# Binder replacements against a VCBS repeat-containing protein

Target, VCBS repeat-containing protein from a Deltaproteobacteria bacterium: MRRALILIAALALTLSSCGGNSGLVATHRDRNGRPDQWVRWINSNQYQIAIDTNGDGRPDVIKTVNNHHLVLVERDRDYNGQVDLVQEYSHGVLQREIHDDDLDGKPESIKTFRPDGSLALIERDPTERGTIDIVEYYDASGHLTRRVARK

Starting binder, 74 residues: MTVEEFKEQVKKGIEEEYPSEKAERMKELLENDEFEELAEMMVASVKDLSPEDKEILKQALVVALRQKVDELLQ

Folding the sequences together gives this model.
């Protein structure tokens, strides 16, 4: 099976050589004419969809597609220009969420999901020392079943 | 480069990436500047995107194709 991503990326690389802005293309404008959806062509296998959901002129959702698959969604839920939630996907299913609400580069929590989409565990760094101090395990019905403290 | 040269480059990519039946239709669409339908066929094989995200990608392709052709006609 041939992959449409290669053709799409090749077109983007051809077009970006004329624009100077690394393959960024506005795809929709709000009722005031301001761009609110974009695609950024990165390379032959990779592109991003960027969305401005609150109308401030900056994308607050960025979705990365690699080799025909959604692999990453980055969210700026506070609209301050910094990503505070990273969602990792495999085969169309959310695998992990990385939460960094205080924006210090040290995640407060990391959630891991089962292939069926249910939450499997949460790793927490409540003291913000940069290490996982607590692991909480969940069953498929969403019940906390075990909590393990480390260090 | 000319519009004709650009379209030939795209046709070669189409031939390399799509089955012959689909590729022939896509080349016809490109030659006739039917960019909306062409982009729809391009994104149809992209997996793991919602219909909304596929629409965003489709519009990006339409914009890119139209802009390139317009640039080359100047």
């Amino acid at each position: 099976m041939r992959r449409a991503l290669i053709l799409i990326a090749a077109l983007a690389l051809t077009l970006s050589s004329c624009g100077g802005n690394s393959g960024l293309v506005a795809t929709h404008r709000d009722r005031n004419g301001r761009p609110d959806q974009w695609v950024r062509w990165i390379n032959s296998n990779q592109y991003q969809i960027a969305i401005d959901t609150n109308g401030d002129g900056r994308p607050d959702v960025i979705k990365t597609v690699n080799n025909h698959h959604l692999v990453l969604v980055e969210r700026d839920r506070d609209y301050n220009g910094q990503v505070d939630l990273v969602q990792e996907y495999s085969h169309g299913v959310l695998q992990r969420e990385i939460h960094d609400d205080d924006l210090d580069g040290k995640p407060e929590s990391i959630k891991t999901f089962r292939p069926d989409g249910s939450l499997a565990l949460i790793e927490r760094d409540p003291t913000e020392r940069g290490t996982i101090d607590i692991v909480e395990y969940y069953d498929a019905s969403g019940h906390l079943t075990r909590r393990v403290a480390r260090k | 480069m000319t519009v004709e040269e650009f379209k030939e480059q795209v046709k070669k990519g189409i031939e390399e990436e799509y089955p012959s039946e689909k590729a022939e239709r896509m080349k016809e669409l490109l030659e006739n500047d039917e960019f909306e339908e062409l982009a729809e066929m391009m994104v149809a094989s992209v997996k793991d995107l919602s219909p909304e995200d596929k629409e965003i990608l489709k519009q990006a392709l339409v914009v890119a194709l139209r802009q390139k052709v317009d640039e080359l006609l100047q």

Every structure here, and every gain, loss or neutral effect, is a computational estimate, not a measurement.

## E16K and M42K

The first mutant carries two replacements in the starting design, the first incumbent: E16K in helix 1 and M42K in helix 3. The predicted effect is negative, and the incumbent stays. E16 has no lasting contact with the target, but M42 rests against target L7 and L11. The mutant's interface is not modelled reliably, so neither lysine can be assigned new contacts. A likely factor is that a charged lysine suits two leucines less well than methionine does, though the pair doesn't show which replacement matters more.

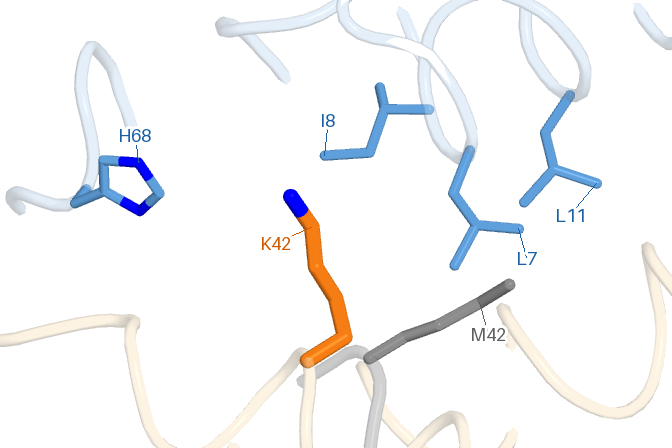
M42K with the old side chain in gray, the new one in orange and target residues L7, I8, L11 and H68 in blue. The close-ups each come from a single predicted structure, whose polar contacts are dashed; the description keeps to bonds found in a majority of the models.

## L49W and L57V

This mutant combines L49W, in the loop before helix 4, with L57V, in helix 4 itself. The predicted effect is strongly negative, so the incumbent is kept. L49 sits against target I49 and V65, while L57 reaches target I8, W41 and Y47. Neither new side chain has a placement that can be trusted. One replacement adds bulk and the other removes it, so both may disturb the fit of a greasy surface; their shares can't be separated.

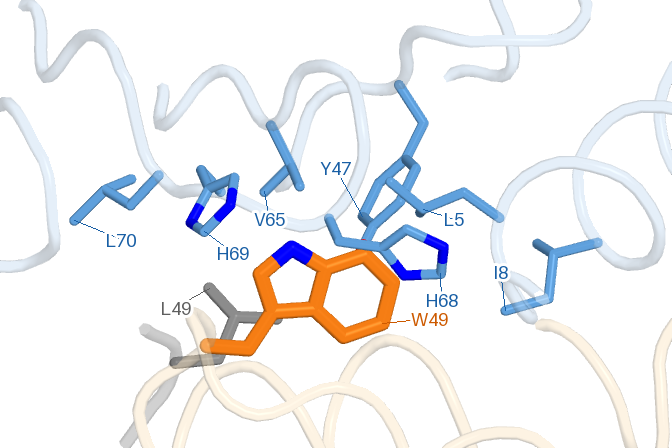
L49W laid onto the incumbent's pose, near target residues Y47, V65, H68 and L70.

## D53S and L57F

Two helix 4 positions change together: D53S and L57F. The predicted effect is again strongly negative, and the incumbent doesn't change. D53 forms a salt bridge with target K63 and also touches target I49; L57 lies against target I8, W41 and Y47. The mutant has no dependable modelled interface. Serine carries no charge, so it can't replace the salt bridge, which probably contributes to the loss. How much L57F adds is unknown.

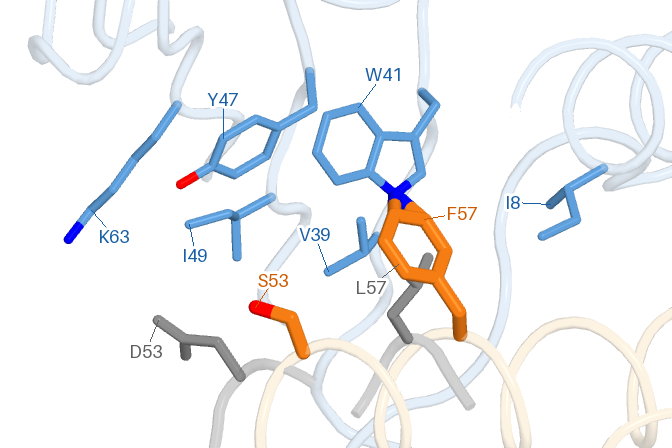
D53S and L57F beside target residues W41, Y47, I49 and K63.

## V10W and E15W

Helix 1 receives two tryptophans, V10W and E15W. The predicted effect is neutral, and the incumbent remains in place. V10 makes only light contact with target L7 and L11, and W10 covers both more firmly. E15 has no lasting target contact, and neither does W15. Meanwhile the binder's F6 loses its contact with target L11. The gain at W10 may simply be offset by that loss.

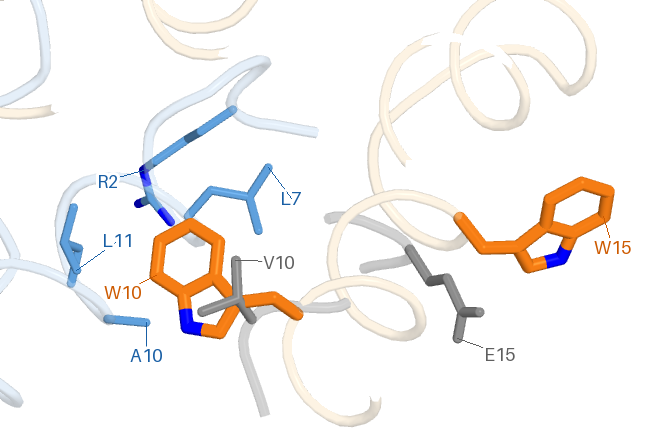
V10W and E15W with target residues R2, L7, A10 and L11.

## S45P and A60G

S45P falls in the loop between helices 3 and 4, and A60G in the middle of helix 4. For this mutant the predicted effect is positive, and it becomes the incumbent. S45 only grazes target A4, and P45 has no lasting contact. A60 sits against target V39 and W41; G60 merely skims these two and T27. Binder residues F6, M42 and L65 each lose a contact with target L7 or L11 as well. The contacts therefore don't explain the gain, and it can't be credited to either replacement alone.

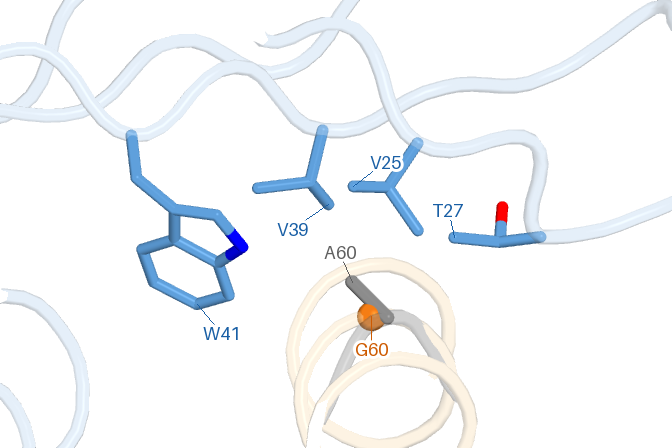
A60G facing target residues V25, T27, V39 and W41.

## E17S

A single replacement, E17S, is made near the end of helix 1. The predicted effect is strongly negative, so the S45P and A60G design remains the incumbent. There, E17 lies against target A4 and L5. The mutant yields no pose firm enough to show what S17 touches. Serine is shorter than glutamate and may lose this contact, but that alone hardly accounts for so large a drop.

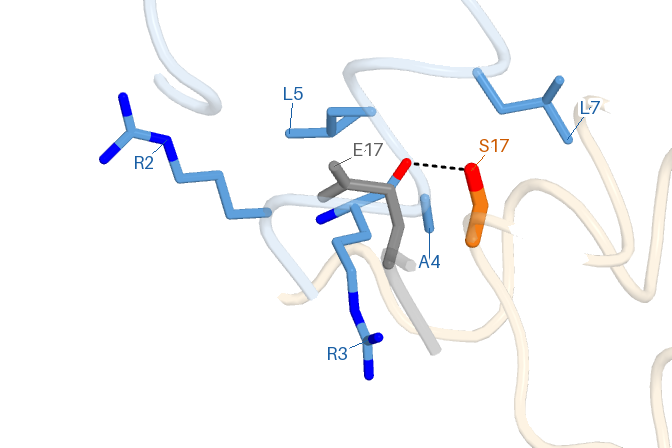
E17S close to target residues R3, A4, L5 and L7.

## Y18M and Q59E

Y18M changes the loop after helix 1, and Q59E changes helix 4. The predicted effect is negative, and the incumbent holds. Y18 rests on target L5, whereas M18 has only faint contact with target A4 and L7. At the other position, both Q59 and E59 touch target T27. F6, I14 and E17 of the binder pick up contacts with target T14, L7 and I6, respectively. Those additions apparently don't make up for the weaker contact at position 18, although a contribution from Q59E can't be excluded.

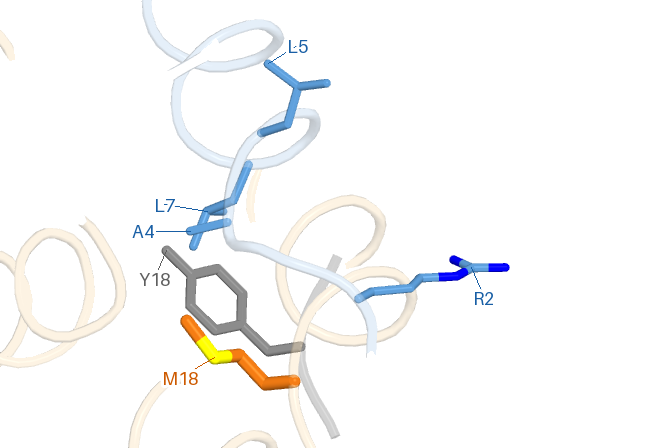
Y18M near target residues R2, A4, L5 and L7.

## V46M

V46M is a lone replacement in the loop between helices 3 and 4. The predicted effect is negative, and the incumbent is retained. Both valine and methionine contact target H68, but the binder settles differently on the target. L65 gains contact with target L11, and K68 with target T14. Nothing in these contacts explains the loss.

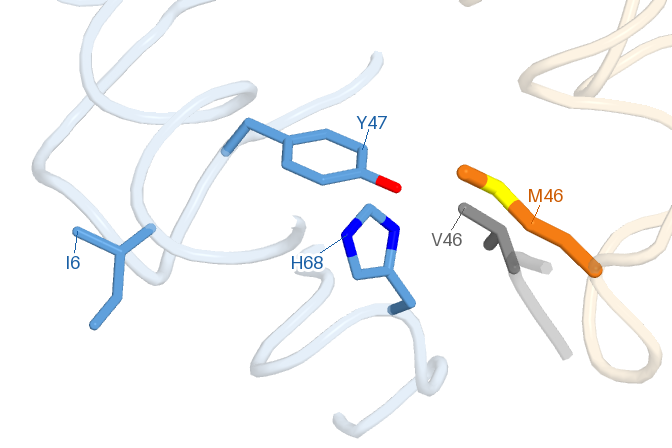
V46M with target residues I6, Y47 and H68.

## D48S and L61G

This mutant pairs D48S, in the loop before helix 4, with L61G, in helix 4. The predicted effect is strongly negative, and the incumbent stands. D48 hydrogen-bonds to target H69 and to the backbone of target G92, touching both residues. S48 keeps the G92 backbone bond and gains contact with target L70, but loses H69. L61 covers target W41, which G61 hardly reaches. The binder also shifts, and I56 loses target I51. Glycine has no side chain to cover a tryptophan, a likely part of the cost, but D48S may matter just as much.

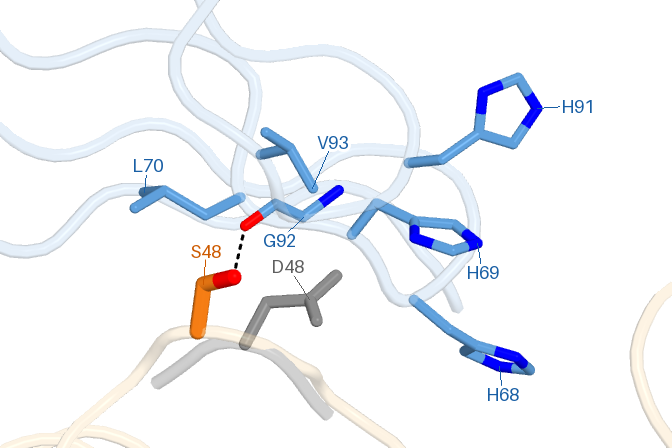
D48S around target residues H69, L70, H91 and G92.

## V43I and I56Y

V43I is in helix 3 and I56Y in helix 4. For the pair, the predicted effect is strongly negative; the incumbent is unchanged. V43 has no lasting target contact, while I56 lies against target Q37, I49 and I51. The mutant's contacts can't be read with confidence. Tyrosine is larger and more polar than isoleucine, so it may fit poorly beside the two target isoleucines.

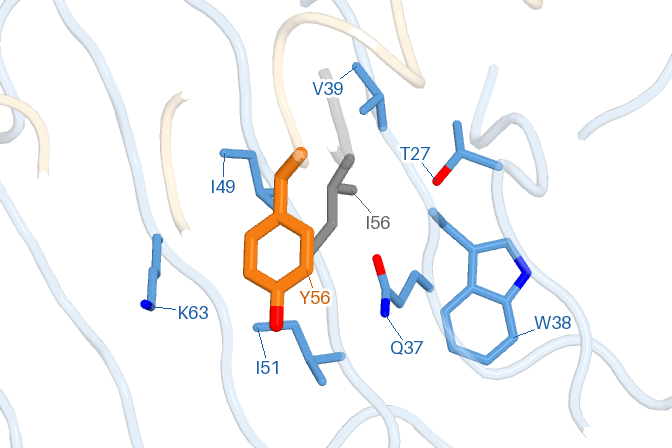
I56Y beside target residues Q37, V39, I49 and I51.

## D53A and E71L

Helix 4 takes both replacements, D53A and E71L. The predicted effect is strongly negative, and the incumbent survives. D53 makes a salt bridge to target K63 and contacts target I49, whereas E71 has only slight contact with target S16. No trustworthy interface emerges for the mutant. Alanine can't form the salt bridge, a plausible source of the loss, though E71L is not tested separately.

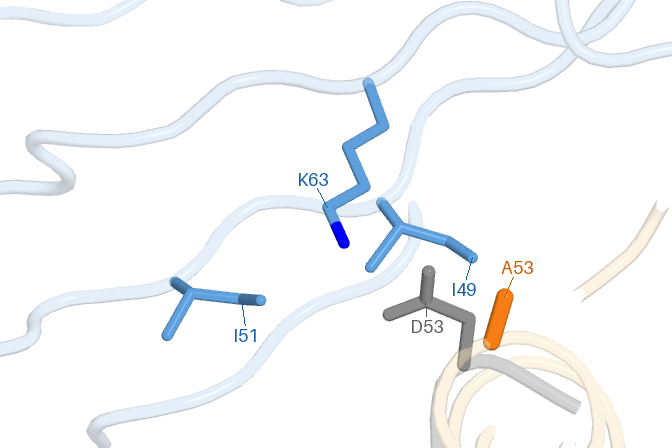
D53A laid onto the incumbent's pose, with target residues I49, I51 and K63.

## E17S and V63I

E17S returns, now joined by V63I in helix 4. This time the predicted effect is positive, and the double mutant becomes the incumbent. E17's contact with target A4 and L5 gives way to a hydrogen bond between S17 and target S44. Both V63 and I63 touch target V25.

The binder also shifts. F6 and V10 now reach target W41, and Y18 reaches H68, while D48, I56 and L57 lose contacts with H69, I51 and W41, respectively. Since E17S alone is strongly negative in the same incumbent, adding V63I makes the difference in the prediction. V63I by itself is untested, and its unchanged contact with V25 doesn't show how it helps.

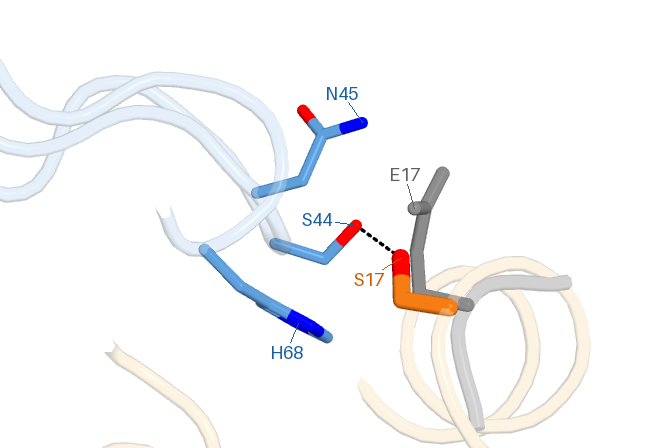
E17S, with the old binder laid onto the new pose, near target residues S44, N45 and H68.

## L49F and L65D

The loop replacement L49F is combined with L65D in helix 4. The predicted effect is strongly negative, and the incumbent is not replaced. L49 contacts target V65 and L70, and L65 contacts target W41. Neither F49 nor D65 is placed reliably. A charged aspartate is probably a poor substitute for leucine against tryptophan, but the pair leaves the cost of L49F open.

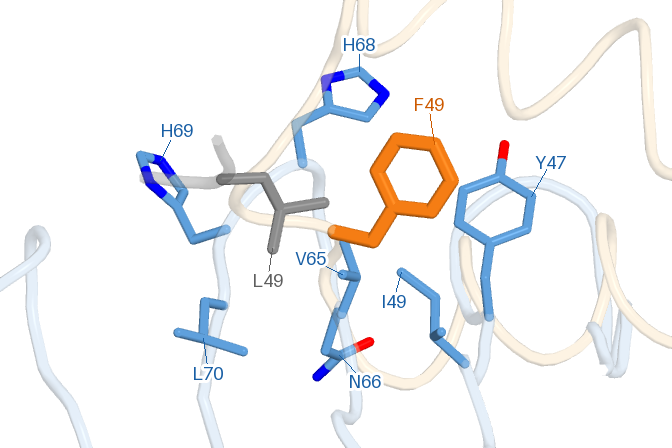
L49F laid onto the incumbent's pose, with target residues Y47, V65, H68 and L70.

## V46M in the S17 and I63 background

V46M is tried again, now with S17 and I63 present. The predicted effect is positive, and this mutant becomes the incumbent. V46 touches target V65 and H68; M46 keeps both and adds Y47. Around it, S17 hydrogen-bonds to target N45, Y18 hydrogen-bonds to target H68, and D48 regains contact with H69. F6 loses W41. Methionine's longer nonpolar side chain likely helps it reach Y47, a contact absent when the same replacement is made in the earlier background.

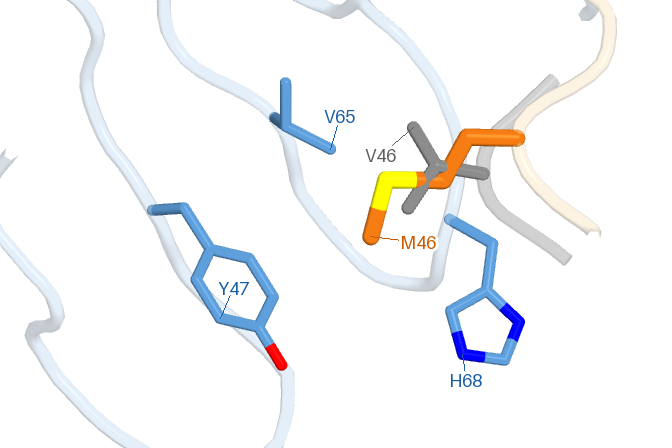
V46M against target residues Y47, V65 and H68.

## M46N and I56Q

Two nonpolar side chains become polar amides: M46N in the loop and I56Q in helix 4. The predicted effect is strongly negative, so the incumbent keeps its place. N46 hydrogen-bonds to the backbone of target H68 but gives up Y47 and V65. Q56 gains a hydrogen bond to target T27 and still touches Q37, but loses I49. Nearby, Y18 loses its hydrogen bond to H68, and D48 its bond to the G92 backbone. The new polar contacts probably don't repay the lost nonpolar ones.

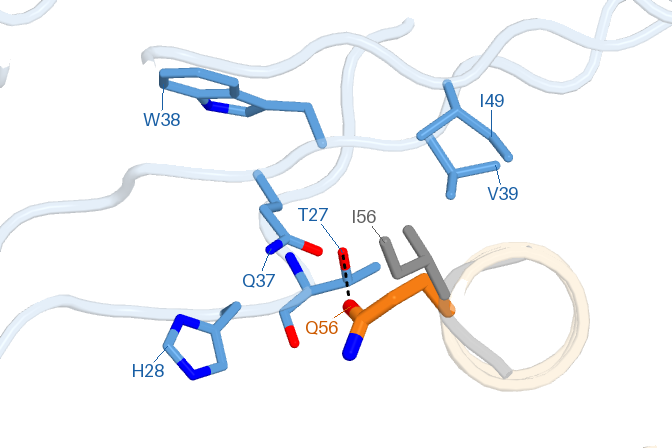
I56Q near target residues T27, Q37, V39 and I49.

## Y18F and M46F

Y18F and M46F put phenylalanine at two loop positions. The predicted effect is strongly negative, and the incumbent persists. Y18 contacts and hydrogen-bonds to target H68; F18 turns up against target L7 instead. M46 loses Y47 and V65, while F46 touches I8 and H68. The binder shifts, and S17 exchanges its bond to N45 for bonds to the backbones of target R3 and L7. Phenylalanine lacks tyrosine's hydroxyl, so the loss of the H68 hydrogen bond is expected, but the share due to M46F is unresolved.

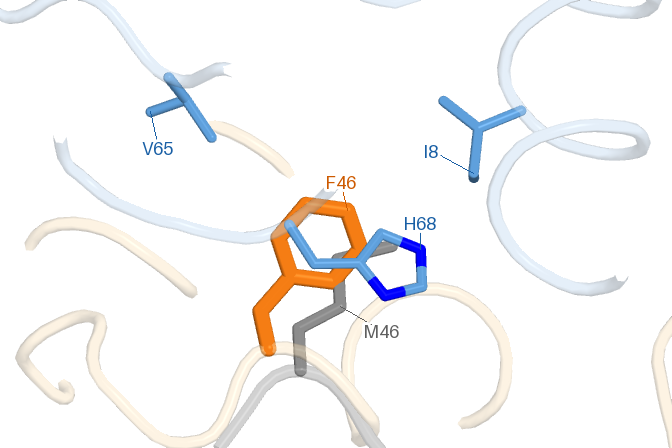
M46F, with the old binder laid onto the new pose, beside target residues I8, V65 and H68.

## G60L

G60L stands alone in the middle of helix 4. The predicted effect is strongly negative, and the incumbent is left as it is. G60 makes only slight contact with target V25, T27 and V39. The leucine mutant has no interface that can be read reliably. Leucine is far bulkier than glycine, and there may be no room for it here.

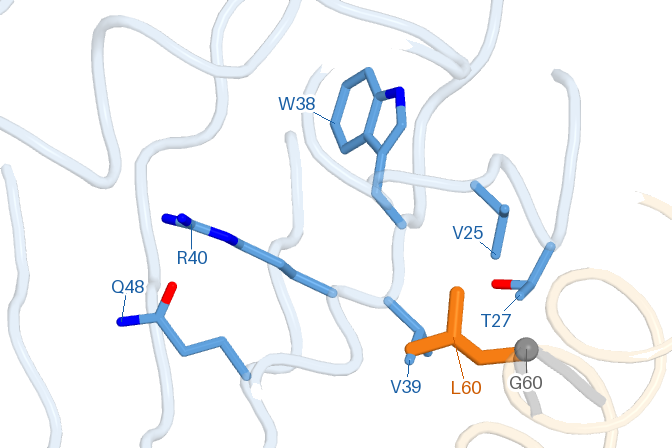
G60L laid onto the incumbent's pose, with target residues V25, T27, V39 and R40.

## The overall best design

The overall best is the incumbent carrying S45P, A60G, E17S, V63I and V46M. Compared with the starting design, its predicted effect is strongly positive.

Best binder: MTVEEFKEQVKKGIEESYPSEKAERMKELLENDEFEELAEMMVAPMKDLSPEDKEILKQGLVIALRQKVDELLQ

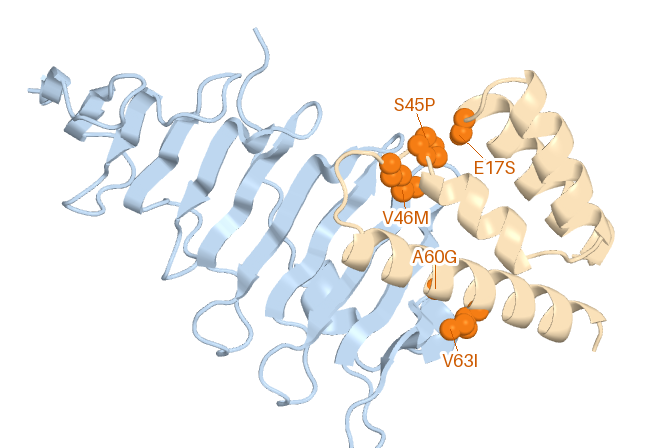
The whole complex, with the target in pale blue, the binder in pale orange and the side chains that differ from the start as orange spheres.

## What this target wants from a binder

The predictions favor a nonpolar helix 4 face against the target's strands. I56 meets Q37 and I49, L57 meets V39 and Y47, L61 meets W41 and Y47, I63 meets V25, and L65 meets W41. Replacements at 56, 57, 61 and 65 all accompany strongly negative effects, but always in pairs, so the cost of each is uncertain. Position 60 looks best kept small: leucine alone is strongly negative, while glycine's benefit is seen only together with P45.

Charge has a narrower place. D53 is best kept as the partner of target K63; both uncharged versions do badly, though each comes with a second replacement. D48 also looks worth keeping for its hydrogen bonds to H69 and to the backbones of L70 and G92. In contrast, lysine at 42 or aspartate at 65 puts charge where the best design has nonpolar contact with W41, and both sit in mutants with negative predictions.

In the loops, L49 covers V65 and L70, and neither tryptophan nor phenylalanine does well there, again in paired tests. Y18 is favored for both its ring and its hydrogen bond to H68. M46 suits Y47, V65 and H68, but only once S17 and I63 are in place. Likewise, S17 is favorable with I63 and strongly unfavorable without it.

The broadest lesson is to judge a replacement in its background. More contact doesn't guarantee a better prediction: W10 adds contact in a neutral pair, and new hydrogen bonds at 46 and 56 accompany a strong loss.